# Mutating a nanobody against a YlmC/YmxH family sporulation protein

The surface covered by this nanobody was a patch of strands and loops, hydrophobic in the middle and bordered by charged side chains. It belonged to a YlmC/YmxH family sporulation protein from Clostridia, whose sequence here may represent just one domain. All structures and effects on binding were computed, and none was measured.

Target: MEDEVLYSLNAIRNMEVIDISTGSKIGYVKDFKVDINTKKIVSIFLPSPVKSWFNKTDDIELAWDKIVKIGVDVLIVDASSIIEEFKENNV

Starting nanobody: QVQLQESGGGLVQPGGSLRLSCAASGSLFNFSMMGWYRQAPGKQRELVAAILGGGETYYADSVKGRFTISRDNAKNTVYLQMNSLKPEDTAVYYCTATLRGSEDSYWGQGTQVTVSS

Numbering ran sequentially along each chain, without an antibody scheme. Every mutation was in the nanobody, and each mutant was compared with the parent sequence, the best design up to that point.

1. We began with Tyr58Arg in CDR2 and Arg100Leu in CDR3. Tyr58 had packed against target Ile20 and Val68, while Arg100 formed a salt bridge with target Asp73. The pair was predicted to impair binding severely. No reliable pose emerged, perhaps because an aromatic contact and a charge pair were removed together.

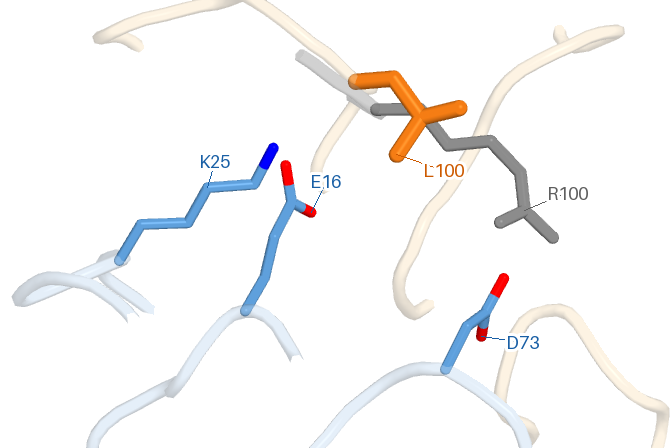
Arg100Leu is overlaid on the parent's pose near target Glu16, Lys25 and Asp73, with the old side chain gray, the new one orange and target residues blue. Each close-up shows one of several predicted models, with close polar atoms joined by dashes; the text goes by what most predictions agree on, which may be fewer bonds.

2. Leu99Asn and Gly101Trp changed two CDR3 residues whose backbones hydrogen-bonded to target Lys25 and Glu16, respectively. This mutant was predicted to be neutral, and the parent stayed. Asn99 kept its bond, while Trp101 lost Glu16 and only grazed Lys25. New hydrogen bonds, from Arg100 to target Lys25 and Ser105 to target Gly23, may have compensated.

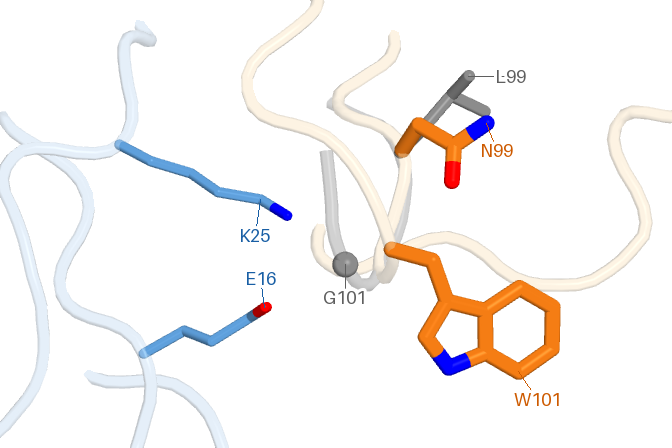
Leu99Asn and Gly101Trp are shown with target Glu16 and Lys25.

3. Next came Glu56Tyr in CDR2 and Ser102Ala in CDR3. Glu56 had rested on target Gly71 and Val72, hydrogen-bonding to the latter's backbone, and the Ser102 backbone bonded to target Lys25. The mutant ranked lower. Its pose was uncertain, but since alanine retains the same backbone groups, a poorly fitting tyrosine ring was one plausible cause.

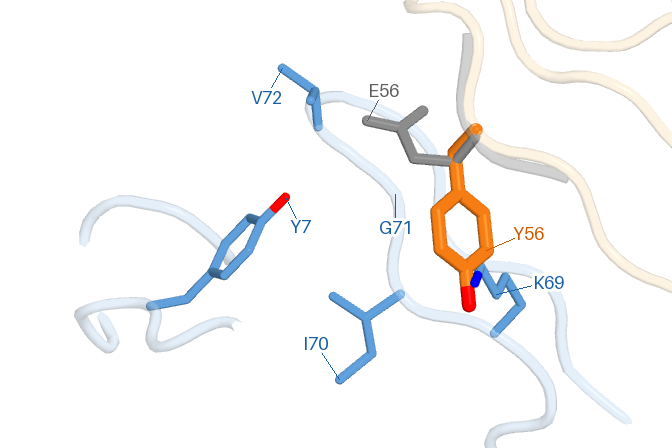
Glu56Tyr is overlaid on the parent's pose beside target Lys69, Gly71 and Val72.

4. Leu52Arg replaced a CDR2 leucine lying against target Val74 and Ile76, and Gly101Asn replaced the glycine bonded to target Glu16. Together they were computed to be strongly unfavorable. The complex could not be modelled with confidence; a long, charged arginine probably suited that hydrophobic patch poorly.

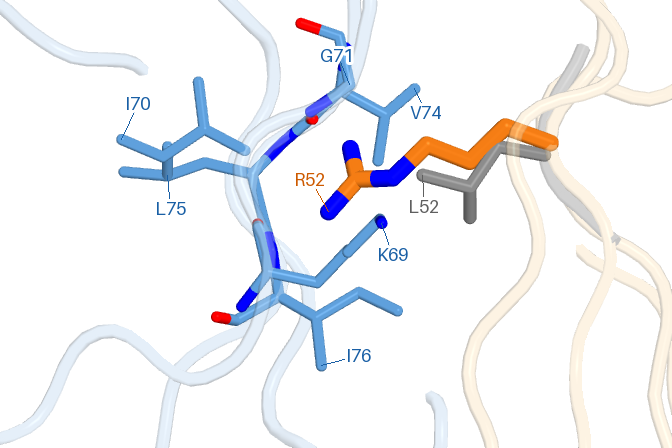
Leu52Arg is overlaid on the parent's pose near target Lys69, Val74 and Ile76.

5. Leu52Ser altered the same contact with target Val74 and Ile76, this time alongside Gly54His, at a CDR2 glycine that brushed target Val72 and Asp73. The mutant ranked far lower. Without a dependable pose, we could only infer that serine covered too little hydrophobic surface, or that histidine crowded the loop.

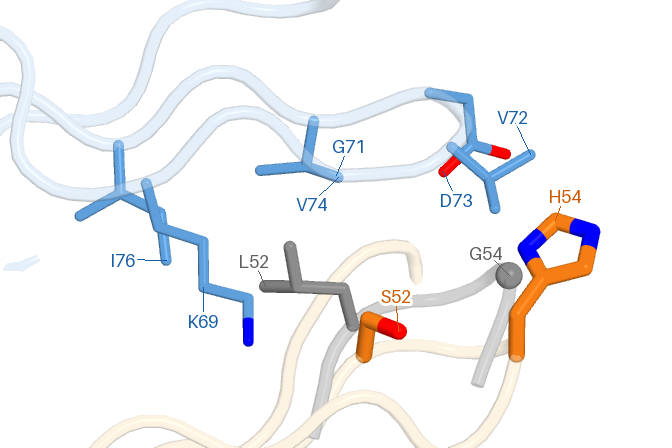
Leu52Ser and Gly54His are shown with target Val72, Asp73, Val74 and Ile76.

6. Phe29Ser changed a CDR1 residue with no persistent target contact, and Ser102Asn changed one whose backbone bonded to target Lys25. The combination was predicted to improve binding and became the parent sequence. Ser29 still made no lasting contact, Asn102 kept the bond, and nanobody Met33 lost its packing on target Ile76. These contacts did not explain the gain.

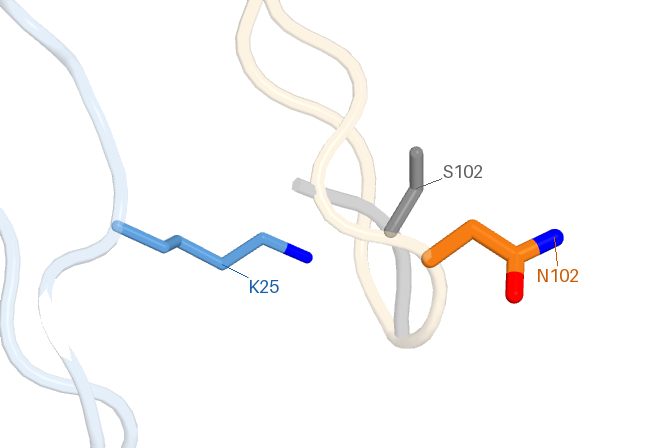
Ser102Asn is shown beside target Lys25.

7. Gly101Val and Glu103Leu added hydrophobic side chains to CDR3, where Gly101 had bonded to target Glu16 and Glu103 lightly touched target Lys25. The prediction was deleterious. Leu103 packed on Lys25, while Val101 merely skimmed it and lost Glu16. The added packing apparently did not make up for the other changes, which included losing an acid near a lysine.

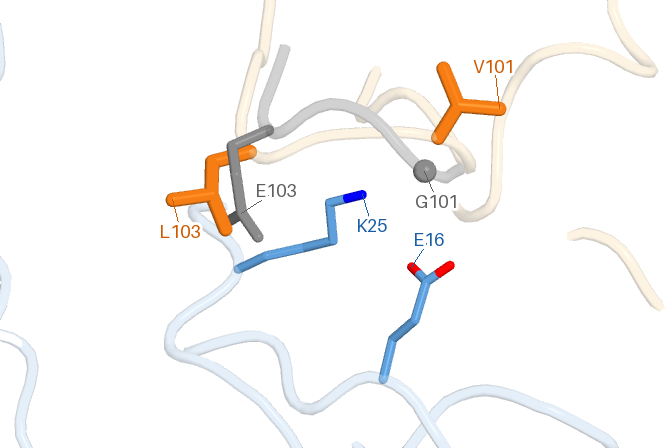
Gly101Val and Glu103Leu are shown with target Glu16 and Lys25.

8. Thr98Pro and Gly101Glu also fell in CDR3. Thr98 had packed on target Ile18 and Lys25 and hydrogen-bonded to the Gly23 backbone; Gly101 bonded to target Glu16. This pair was computed to be unfavorable. Both hydrogen bonds disappeared, although Pro98 preserved the packing, Glu101 grazed Lys25 and nanobody Met33 regained target Ile76. Proline's inability to donate a hydrogen bond may have contributed.

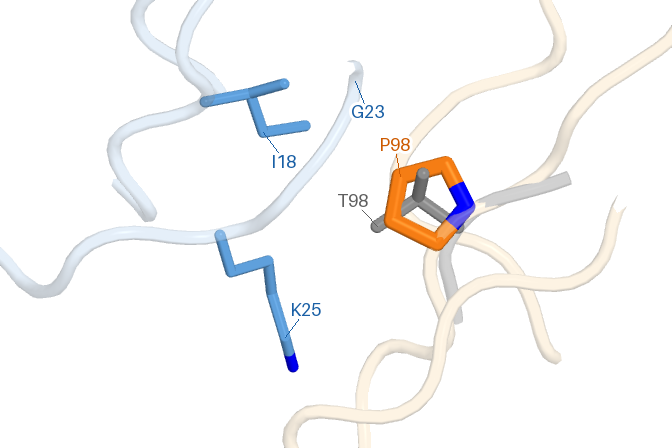
Thr98Pro is shown with target Ile18, Gly23 and Lys25.

9. Glu103Lys and Ser105Arg made CDR3 more positive at residues that had only brushed target Lys25 and Gly23, respectively. The mutant ranked below the parent. Lys103 remained marginal, but Arg105 packed on Gly23 and hydrogen-bonded to target Ser24 and the Thr22 backbone. Positive charge near Lys25 may have outweighed those additions.

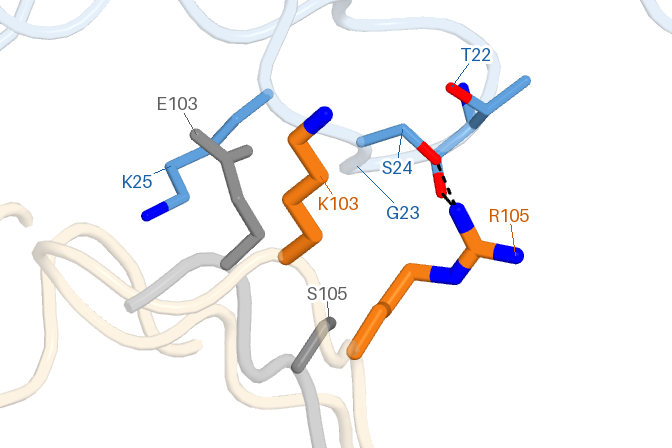
Glu103Lys and Ser105Arg are shown with target Thr22, Gly23, Ser24 and Lys25.

10. Ser32Arg replaced a CDR1 serine hydrogen-bonded to target Glu16, while Glu56Asp shortened the residue lying on target Gly71 and Val72. Binding was predicted to be impaired. Yet Arg32 formed salt bridges with target Glu16 and Asp73, and Asp56 kept the bond to Val72, though it now packed on target Lys69, as did Leu52. Losing the packing on Gly71 and Val72, or confining a bulky arginine, may have cost more than the bridges supplied.

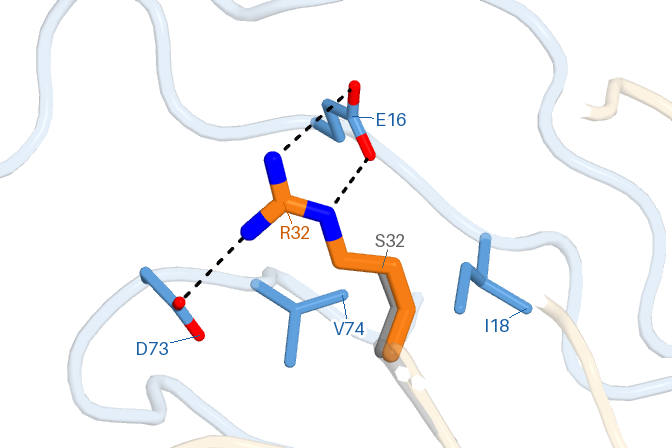
Ser32Arg is shown with target Glu16, Ile18, Asp73 and Val74.

11. Tyr58Arg and Glu103Lys were then combined, replacing the ring on target Ile20 and Val68 and the acid at the edge of target Lys25. The outcome was computed to be unfavorable, and the pose shifted. Arg58 retained both packing partners, and Lys103 reached target Glu16, Lys25 and Tyr28. Nanobody Ser32 and Tyr37 gained packing but lost hydrogen bonds to target Glu16 and Gly23, respectively, while Glu56 left target Gly71. The rearrangement seemed a poor exchange.

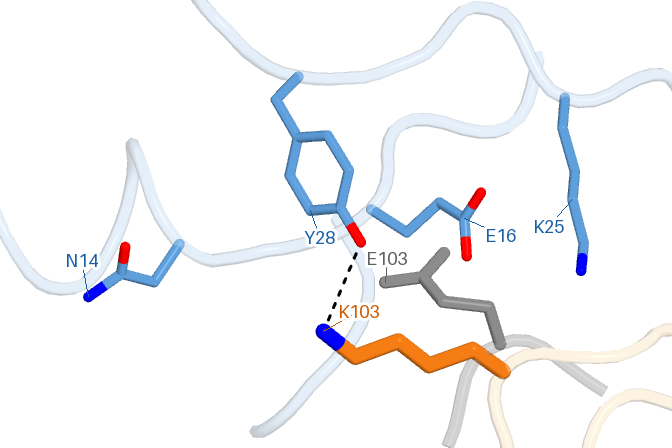
Glu103Lys is shown near target Glu16, Lys25 and Tyr28, with the parent overlaid on the mutant's pose.

12. Tyr58Asn put a small amide in place of the ring on target Ile20 and Val68, and Leu99Ile changed a residue bonded through its backbone to target Lys25. These mutations were predicted to be highly deleterious. No convincing pose was found. The loss of hydrophobic cover at position 58 was the likelier cause, though it was not tested alone.

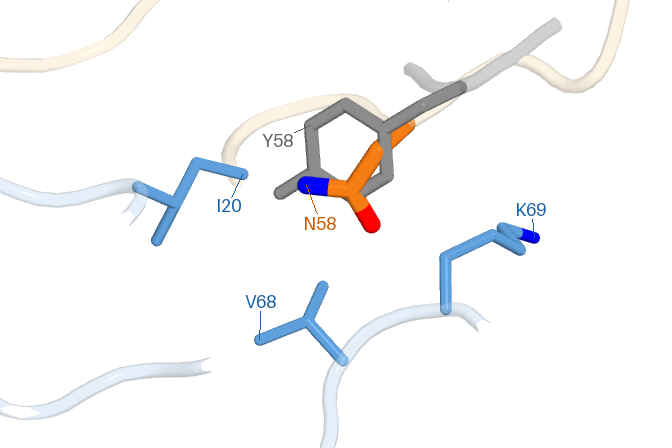
Tyr58Asn is shown with target Ile20, Val68 and Lys69.

13. Glu56Asp returned with Arg100Phe, changing the contacts with target Gly71 and Val72 and the salt bridge to target Asp73. This mutant ranked lower than the parent. Asp56 packed only on target Lys69, and Phe100 lay against target Glu16. Aspartate was probably too short for the original contacts, and phenylalanine offered no charge to the acidic patch.

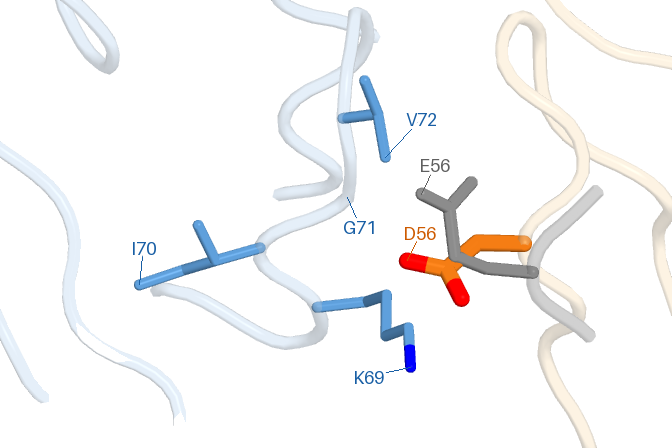
Glu56Asp is shown with target Lys69, Ile70, Gly71 and Val72.

14. Thr57Ile in CDR2 and Leu99Met in CDR3 changed residues whose backbones bonded to target Lys69 and Lys25, respectively. Their predicted effect was neutral, so the parent was retained. Both bonds survived, suggesting that these side chains mattered little as long as the backbone stayed in place.

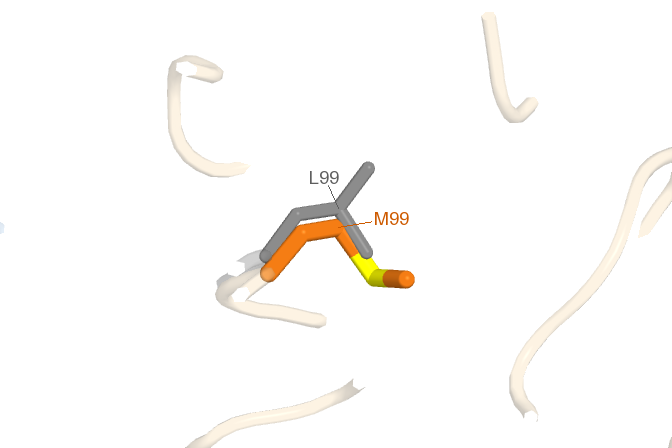
Leu99Met is shown with no target residue near enough to be drawn.

15. Leu52Tyr and Gly101Trp enlarged the leucine that now packed on target Ile76 and the glycine bonded to target Glu16. The mutant ranked far lower. It had no trustworthy pose, but Trp101 had been tolerated in mutant 2, which pointed toward Tyr52. That site apparently needed a particular size and shape.

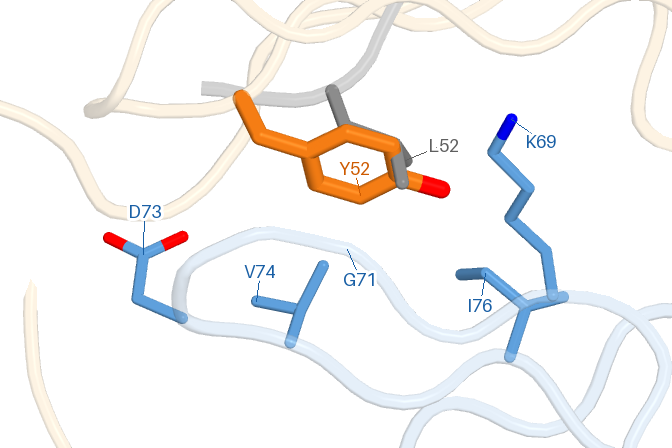
Leu52Tyr is shown with target Lys69, Val74 and Ile76.

16. Met34Leu changed a CDR1 residue without lasting target contact, and Gly101Asn again replaced the glycine bonded to target Glu16. The pair was predicted to be beneficial and was carried forward. Leu34 made no steady contact, and Asn101 lost Glu16 and only grazed target Lys25. However, Arg100 added a salt bridge to Glu16, and both Ser32 and the Arg100 backbone gained hydrogen bonds to Lys25. The benefit may therefore have been indirect, and neither mutation could be credited alone.

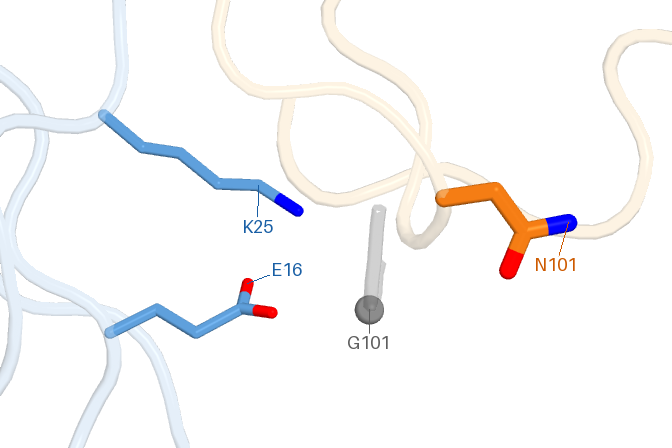
Gly101Asn is shown with target Glu16 and Lys25.

The best design was mutant 16, carrying Phe29Ser, Met34Leu, Gly101Asn and Ser102Asn. It ranked far higher than the starting nanobody, and its predicted interface was moderately confident.

Final nanobody: QVQLQESGGGLVQPGGSLRLSCAASGSLSNFSMLGWYRQAPGKQRELVAAILGGGETYYADSVKGRFTISRDNAKNTVYLQMNSLKPEDTAVYYCTATLRNNEDSYWGQGTQVTVSS

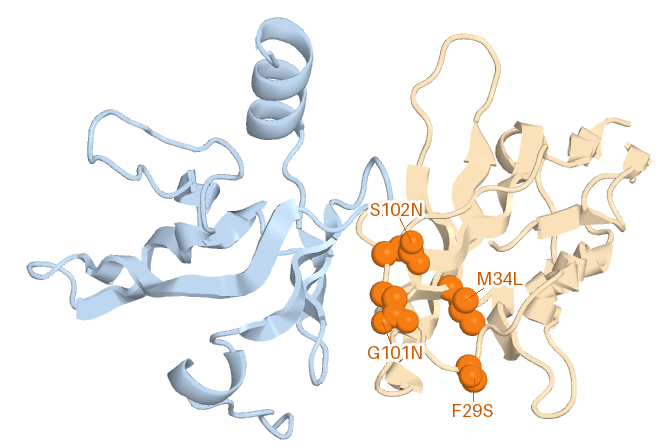
The final complex is shown with the target pale blue, the nanobody pale orange and the mutated side chains as orange spheres.

So what did this target want? With the caveat that mutations always came in pairs, the predictions favored hydrophobic cover: nanobody Leu52 on target Ile76, and Tyr58 on target Ile20 and Val68. Nanobody Met33 and framework Leu47, never varied, covered target Ile18 and Ile20. The predictions also favored hydrogen bonds to the target's exposed backbone, from Glu56 to Val72, Thr98 to Gly23, and the unvaried Tyr37 to Ile20 and Gly23.

At the charged border, they favored Arg100 between target Glu16 and Asp73, a small polar Ser32, and a CDR3 backbone running along target Lys25. Positions 57 and 99 tolerated other side chains, and asparagines fitted at 101 and 102. The changes to avoid, by these predictions, were replacing Leu52 or Tyr58, shortening Glu56, removing the charge of Arg100, and adding positive charge near target Lys25, even when that produced extra contacts.